# Interface edits in a nanobody against a bacterial plasmid stabilization protein

The target is a bacterial plasmid stabilization protein: MKWTIHIVKQAGKTLWRIPQKDRGYILHALQEMERDPFGGDVEWLKDQPATFRRRVGNWRILFDAAAKNRVIIILDIKRRVSKTY

The starting nanobody, numbered sequentially along its chain, is: QVQLVESGGALVQPGGSLRLSCAASGFDISSFSVRWYRQAPGKEREWVAGMVIVGGITSYEDSVKGRFTISRDDARNTVYLQMNSLKPEDTAVYYCNVRFGVAYWGQGTQVTVSS

All structures and binding outcomes are computed predictions of the interface, with no experiment behind them.

## 1. Ser33Met + Arg35Phe + Val54Leu

In the starting binder, Arg35 hydrogen-bonds to the target backbone at Leu45, Lys46, Gln48 and Ala50. Ser33 grazes target Thr51 and Phe52, and Val54 rests on target Phe38. The mutant complex is predicted to be far looser than the starting one. No reliable pose emerges, possibly because phenylalanine cannot supply arginine's hydrogen bonds. The start remains the running best.

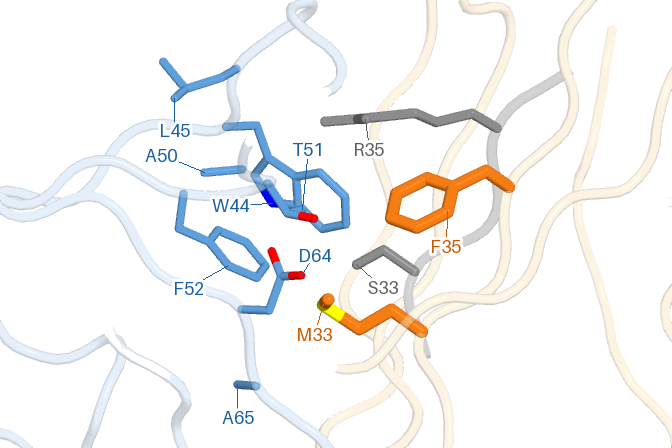
Arg35Phe and Ser33Met near target Leu45, Ala50 and Thr51, with old side chains gray, new ones orange and target residues blue. The close-ups each come from a single predicted structure, whose polar contacts are dashed; the text counts only contacts that most of the models share.

## 2. Ser31Val + Phe100Leu + Gly101Ser

Binder Ser31 hydrogen-bonds to the backbone of target Ala67 and Lys68. Phe100 covers target Ala65, Ala66, Val71 and Ile73, and the Gly101 backbone bonds to target Asp64. According to the prediction, these edits make the binder much worse at holding the target. The mutant cannot be placed with confidence. Losing the serine hydroxyl, the aromatic ring or glycine's flexibility could each contribute.

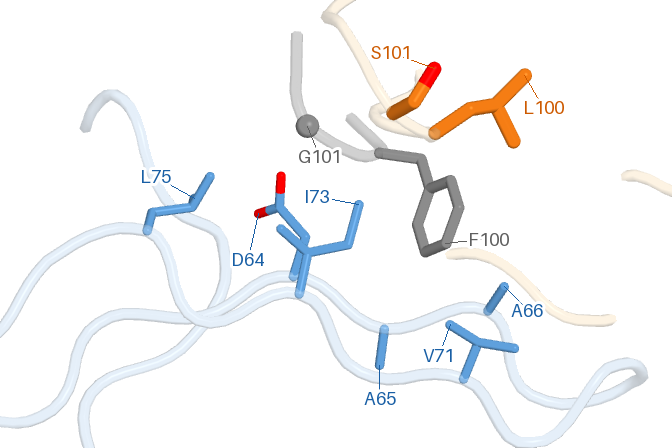
Phe100Leu and Gly101Ser overlaid on the earlier pose, near target Asp64, Val71 and Ile73.

## 3. Ser33Asn + Val52Asn

Binder Ser33 only brushes target Thr51 and Phe52, while Val52 lies against target Trp44 and Phe52. The variant is expected to gain affinity and becomes the running best. Asn33 packs against target Thr51, Asn52 retains the Trp44 contact, and binder Phe32 reaches target Ala65, although binder Asp28 loses its salt bridge to target Lys68. Asparagine may fill the space beside Thr51 better than serine, but neither edit is tested alone.

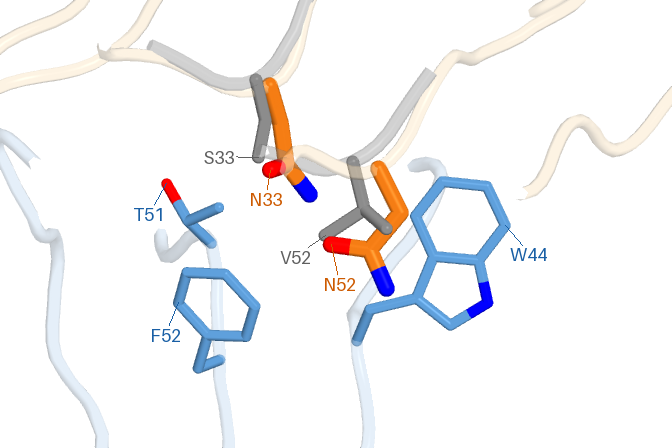
Val52Asn and Ser33Asn with target Trp44, Thr51 and Phe52.

## 4. Gly50Thr + Val54Thr + Phe100Leu

Binder Gly50 sits at the edge of target Trp44, Val54 meets target Phe38, and Phe100 covers the target's Val71 and Ile73 patch. The modelled interaction loses much of its strength against the running best. No dependable pose results. Threonine's polarity and leucine's smaller surface may both suit these hydrophobic sites poorly.

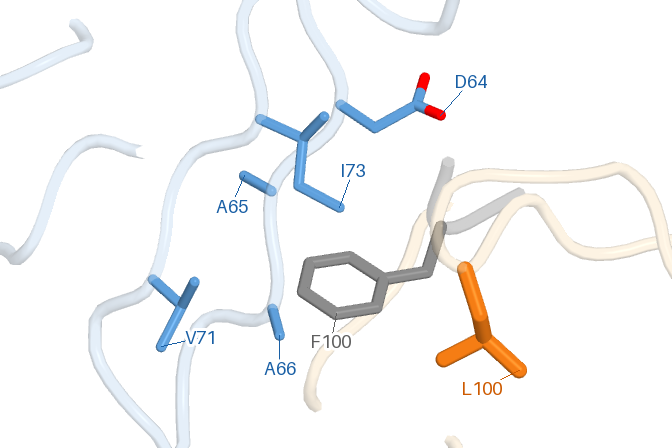
Phe100Leu overlaid on the earlier pose, near target Ala65, Val71 and Ile73.

## 5. Ser59Thr + Arg99Glu

Binder Ser59 touches target Trp44 and Lys46. Arg99 forms a salt bridge with target Asp64 and a hydrogen bond to the backbone of target Pro49. When these edits enter the running best, predicted binding declines sharply. The new contacts are unresolved, but glutamate would probably be repelled by Asp64.

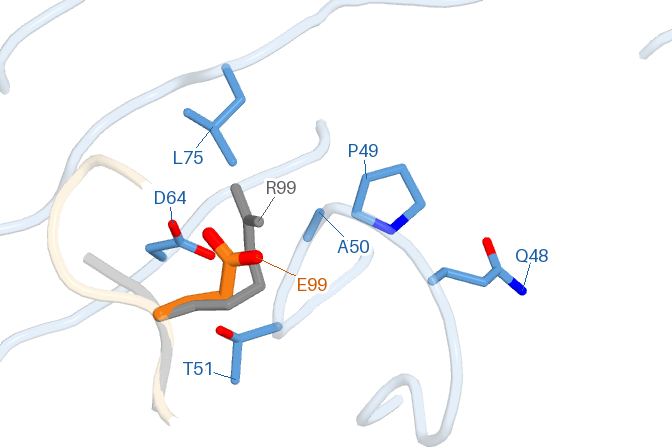
Arg99Glu overlaid on the earlier pose, near target Pro49, Ala50 and Asp64.

## 6. Ser31Leu + Asn52Asp

Binder Ser31 bonds to the target backbone at Ala67 and Lys68, and Asn52 leans on target Trp44. The computed binding call is a large loss. No trustworthy pose is found. Leucine lacks a hydroxyl and aspartate brings a charge against an aromatic ring, either of which may be costly.

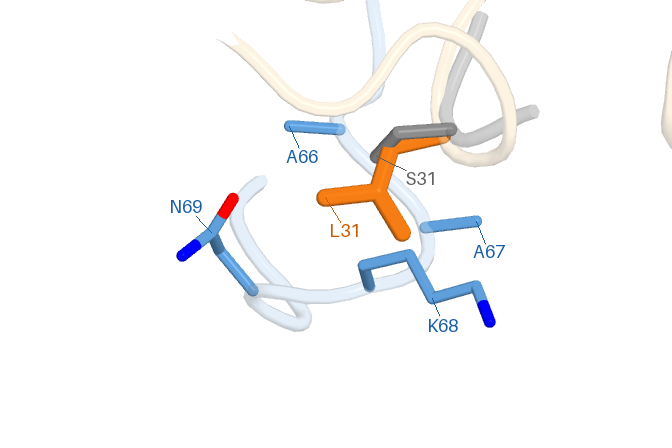
Ser31Leu overlaid on the earlier pose, near target Ala67 and Lys68.

## 7. Asp28Ser + Asn33Leu + Ser59Asn

Binder Asp28 contacts target Lys68, Asn33 meets target Thr51, and Ser59 lies against target Trp44 and Lys46. The complex is predicted to be far looser than with the running best. Its geometry is uncertain, so the contacts offer no explanation.

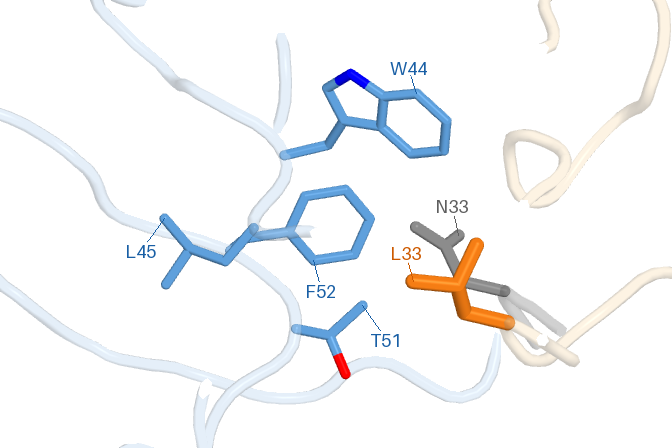
Asn33Leu overlaid on the earlier pose, near target Trp44, Thr51 and Phe52.

## 8. Asp28Glu + Ser30Tyr + Arg35His

Binder Asp28 and, marginally, Ser30 touch target Lys68, while Arg35 bonds to the target loop from Leu45 to Ala50. According to the prediction, the mutant is much worse at holding the target. Glu28 gains a salt bridge to Lys68 and Tyr30 packs against that lysine, but His35 only grazes target Trp44. Binder Tyr37 and Trp47 also lose their hydrogen bonds to the loop. Histidine is probably too short to replace arginine, and the gains at Lys68 do not compensate.

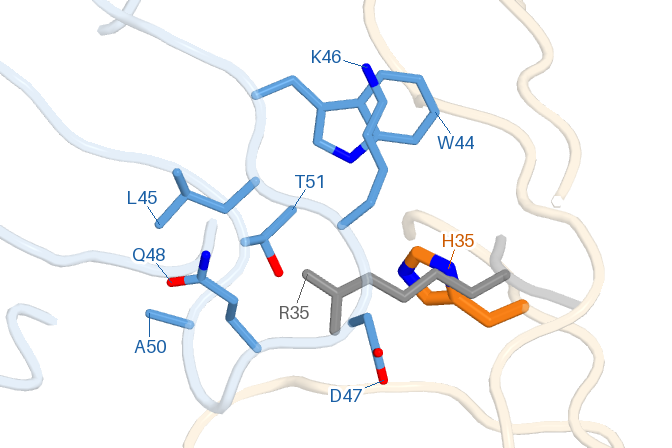
Arg35His with target Trp44, Leu45, Lys46, Gln48 and Ala50.

## 9. Arg35Ser + Gly50Val + Asn52His

Binder Arg35 holds the same loop, while Asn52 and, faintly, Gly50 contact target Trp44. The variant is expected to lose much of its affinity. Binder Val50, His52 and Trp47 all pack against Trp44, but Ser35 makes none of arginine's hydrogen bonds. Extra packing appears to be a poor substitute for that polar network.

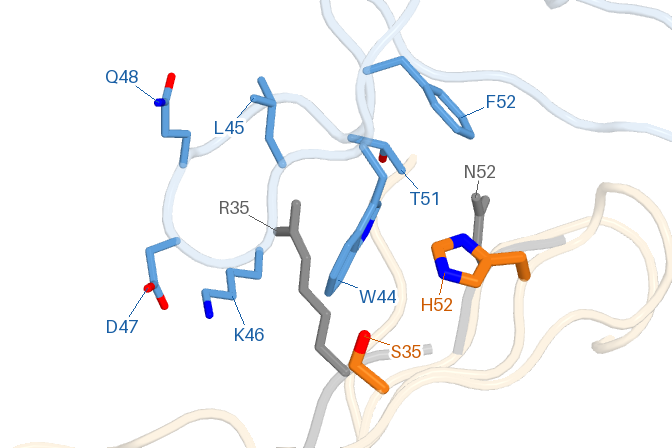
Arg35Ser and Asn52His with target Trp44, Leu45, Lys46 and Gln48.

## 10. Ser31Leu + Gly101Ala

Binder Ser31 bonds to target Ala67 and Lys68, and the Gly101 backbone to target Asp64. The predicted interaction is far weaker than that of the running best. No convincing pose emerges. Both mutants carrying Leu31 fare badly, which casts suspicion on it, although alanine may also crowd the site near Asp64.

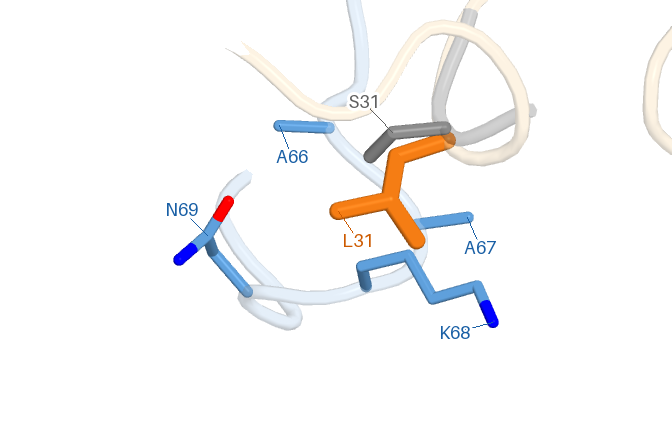
Ser31Leu overlaid on the earlier pose, beside target Ala66 through Asn69.

## 11. Asn33Ser + Asn52Val + Val102Thr

Binder Asn33 rests on target Thr51, Asn52 on target Trp44, and Val102 just reaches target Asp64. When these edits are introduced, predicted binding declines. Val52 regains target Phe52, but Ser33 and Thr102 make only glancing contacts, and binder Phe32 leaves target Ala65. The reversal supports the value of the asparagine pair, though Val102Thr may contribute.

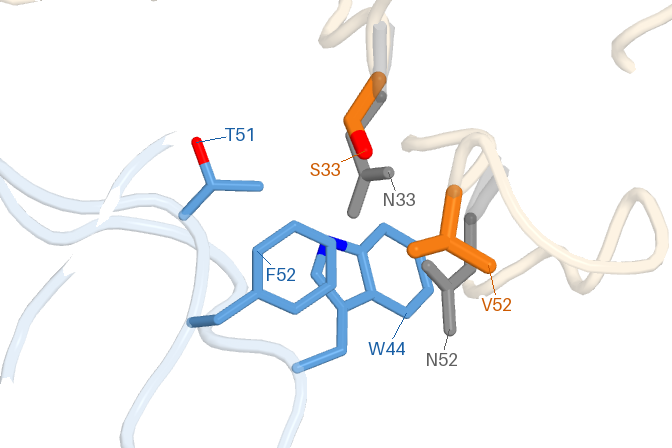
Asn33Ser and Asn52Val with target Trp44, Thr51 and Phe52.

## 12. Asn52Tyr + Arg99Asp

Binder Asn52 contacts target Trp44, and Arg99 pairs with target Asp64. The computed call is a large loss of binding. The mutant has no reliable placement. As with Arg99Glu, repulsion from Asp64 is plausible, and tyrosine's bulk may add to the cost.

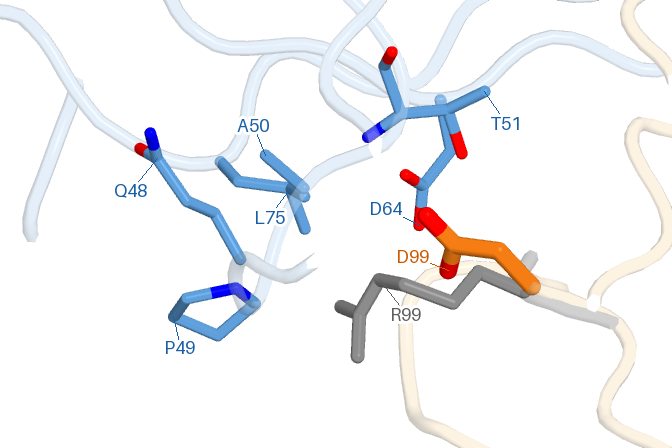
Arg99Asp overlaid on the earlier pose, near target Pro49, Ala50 and Asp64.

## 13. Asp28Thr + Ile53Phe + Ile57Glu

Binder Asp28 touches target Lys68, Ile53 packs against target Phe52, and Ile57 skims target Trp44. The complex is predicted to be tighter, and this mutant becomes the running best. Phe53 spans target Phe38, Phe52, Ala65 and Ala67, Thr28 hydrogen-bonds to Lys68, and Glu57 lies against Trp44. The larger ring plausibly fills a hydrophobic patch, but all three edits add contacts and may share the credit.

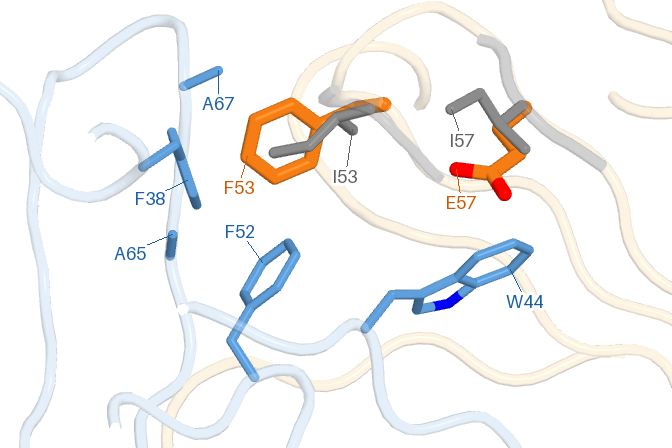
Ile53Phe and Ile57Glu with target Phe38, Trp44, Phe52, Ala65 and Ala67.

## 14. Asn52Asp + Gly101Leu

Binder Asn52 meets target Trp44, and Gly101 makes its backbone bond to target Asp64. According to the prediction, these edits leave the binder far less able to hold the target. The pose is unresolved. Leucine may not fit where glycine approaches so closely, although Asn52Asp also accompanies the loss in mutant 6.

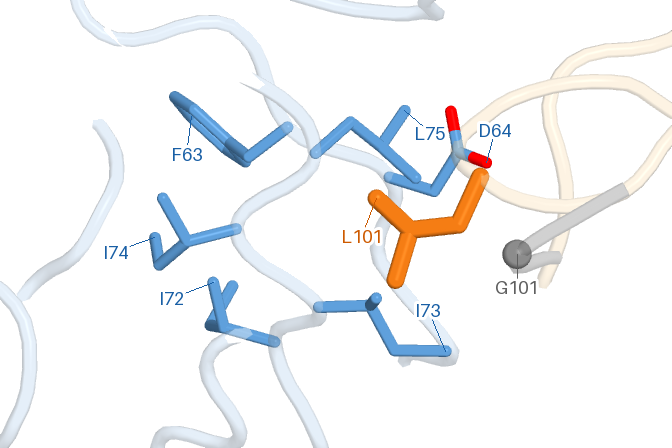
Gly101Leu overlaid on the earlier pose, near target Asp64, Ile73 and Leu75.

## 15. Ser31Val + Phe32Leu + Val102Leu

Binder Ser31 bonds to target Ala67 and Lys68, Phe32 rests on target Ala66, and Val102 grazes target Asp64. The variant is expected to lose affinity against the running best. Both leucines preserve the earlier contacts. Val31 keeps the backbone-to-backbone bond with Ala67 but loses serine's side-chain bonds, and binder Thr28 no longer bonds to Lys68. These missing hydrogen bonds are the likeliest cause.

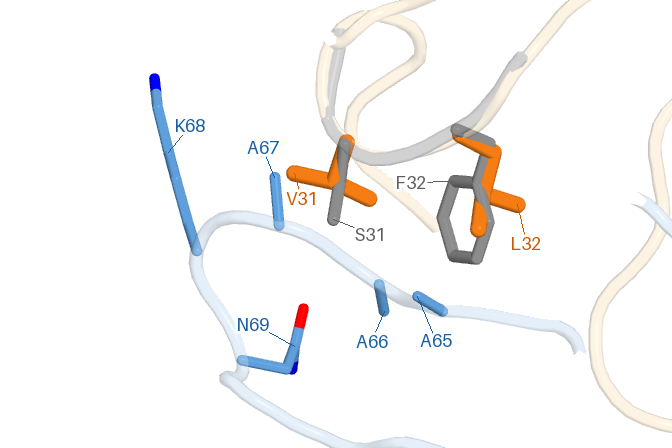
Ser31Val and Phe32Leu with target Ala66, Ala67 and Lys68.

## 16. Asn52Ser + Phe53Ala

Binder Asn52 touches target Trp44, and Phe53 covers target Phe38, Phe52, Ala65 and Ala67. The modelled interaction loses a great deal of strength against the running best. Ser52 still meets Trp44, but Ala53 only brushes Ala67, and binder Val54 loses target Phe52. Uncovering the hydrophobic patch probably explains much of the drop, though the bond from binder Thr28 to target Lys68 also disappears.

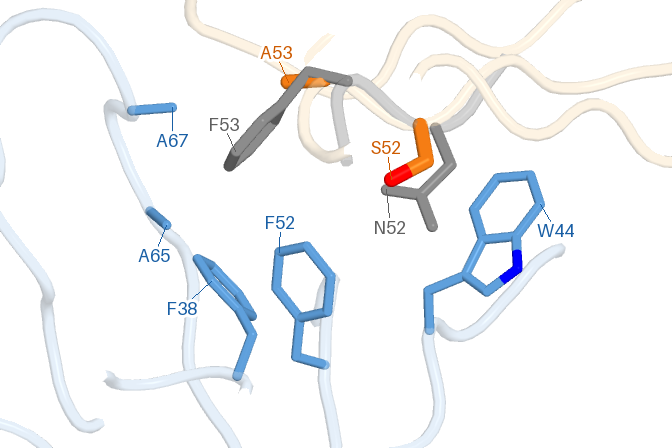
Phe53Ala and Asn52Ser with target Phe38, Trp44, Phe52 and Ala67.

## 17. Ser31Pro + Glu57Asp

Binder Ser31 bonds to the target backbone at Ala67 and Lys68, and Glu57 lies on target Trp44. With these edits in the running best, predicted binding declines steeply. Asp57 retains Trp44, but Pro31 only skims target Ala65, Ala66 and Asn69, and binder Thr28 loses its bond to Lys68. Unlike valine, proline also forfeits the backbone-to-backbone bond, perhaps because its ring constrains the loop.

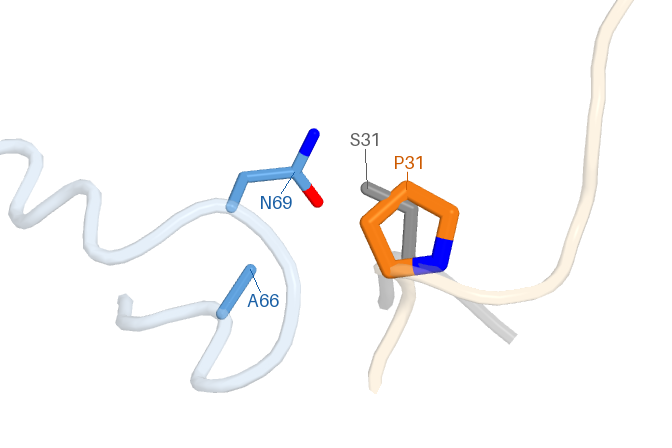
Ser31Pro near target Ala66 and Asn69, with the old binder overlaid on the new pose.

## Final design and target preferences

The overall best is mutant 13, which carries Asp28Thr + Ser33Asn + Val52Asn + Ile53Phe + Ile57Glu relative to the start. Its interface is confidently modelled, and its predicted binding is far better than that of the starting nanobody.

Final sequence: QVQLVESGGALVQPGGSLRLSCAASGFTISSFNVRWYRQAPGKEREWVAGMNFVGGETSYEDSVKGRFTISRDDARNTVYLQMNSLKPEDTAVYYCNVRFGVAYWGQGTQVTVSS

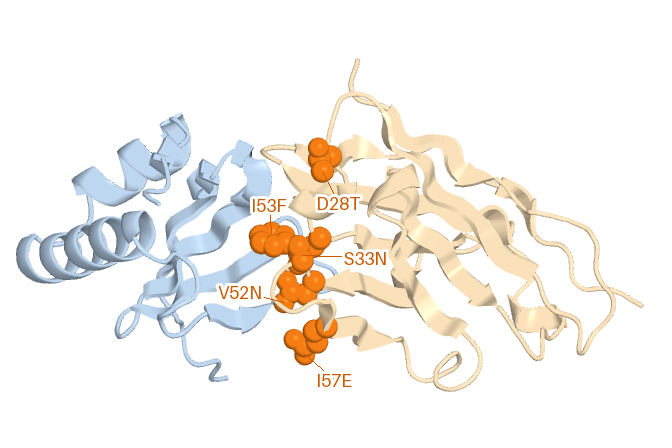
The final complex, with the target pale blue, the binder pale orange and side chains that differ from the start as orange spheres.

The predictions favor a binder that combines hydrogen bonds to the target's backbone with aromatic cover of its hydrophobic patches. Every mutant combines edits, so preferences at single positions are inferences.

The binder's polar anchors are a long donor, Arg35, for the target loop from Leu45 to Ala50; a small hydroxyl residue, Ser31, for target Ala67 and Lys68; and a cation, Arg99, for target Asp64. Framework Tyr37 and Trp47 reinforce the hold on the loop. Binder Phe53 suits the patch around target Phe38 and Phe52, and Phe100 the one around target Val71 and Ile73. Polar Thr28, Asn33, Asn52 and Glu57 accompany the predicted gains.

On the binder, the predictions disfavor shorter or nonpolar residues at 35, acids at 99, hydrophobic residues or proline at 31, smaller side chains at 53 and 100, and each tested replacement of Gly101. Added contacts elsewhere do not make up for losing the Arg35 network in these models.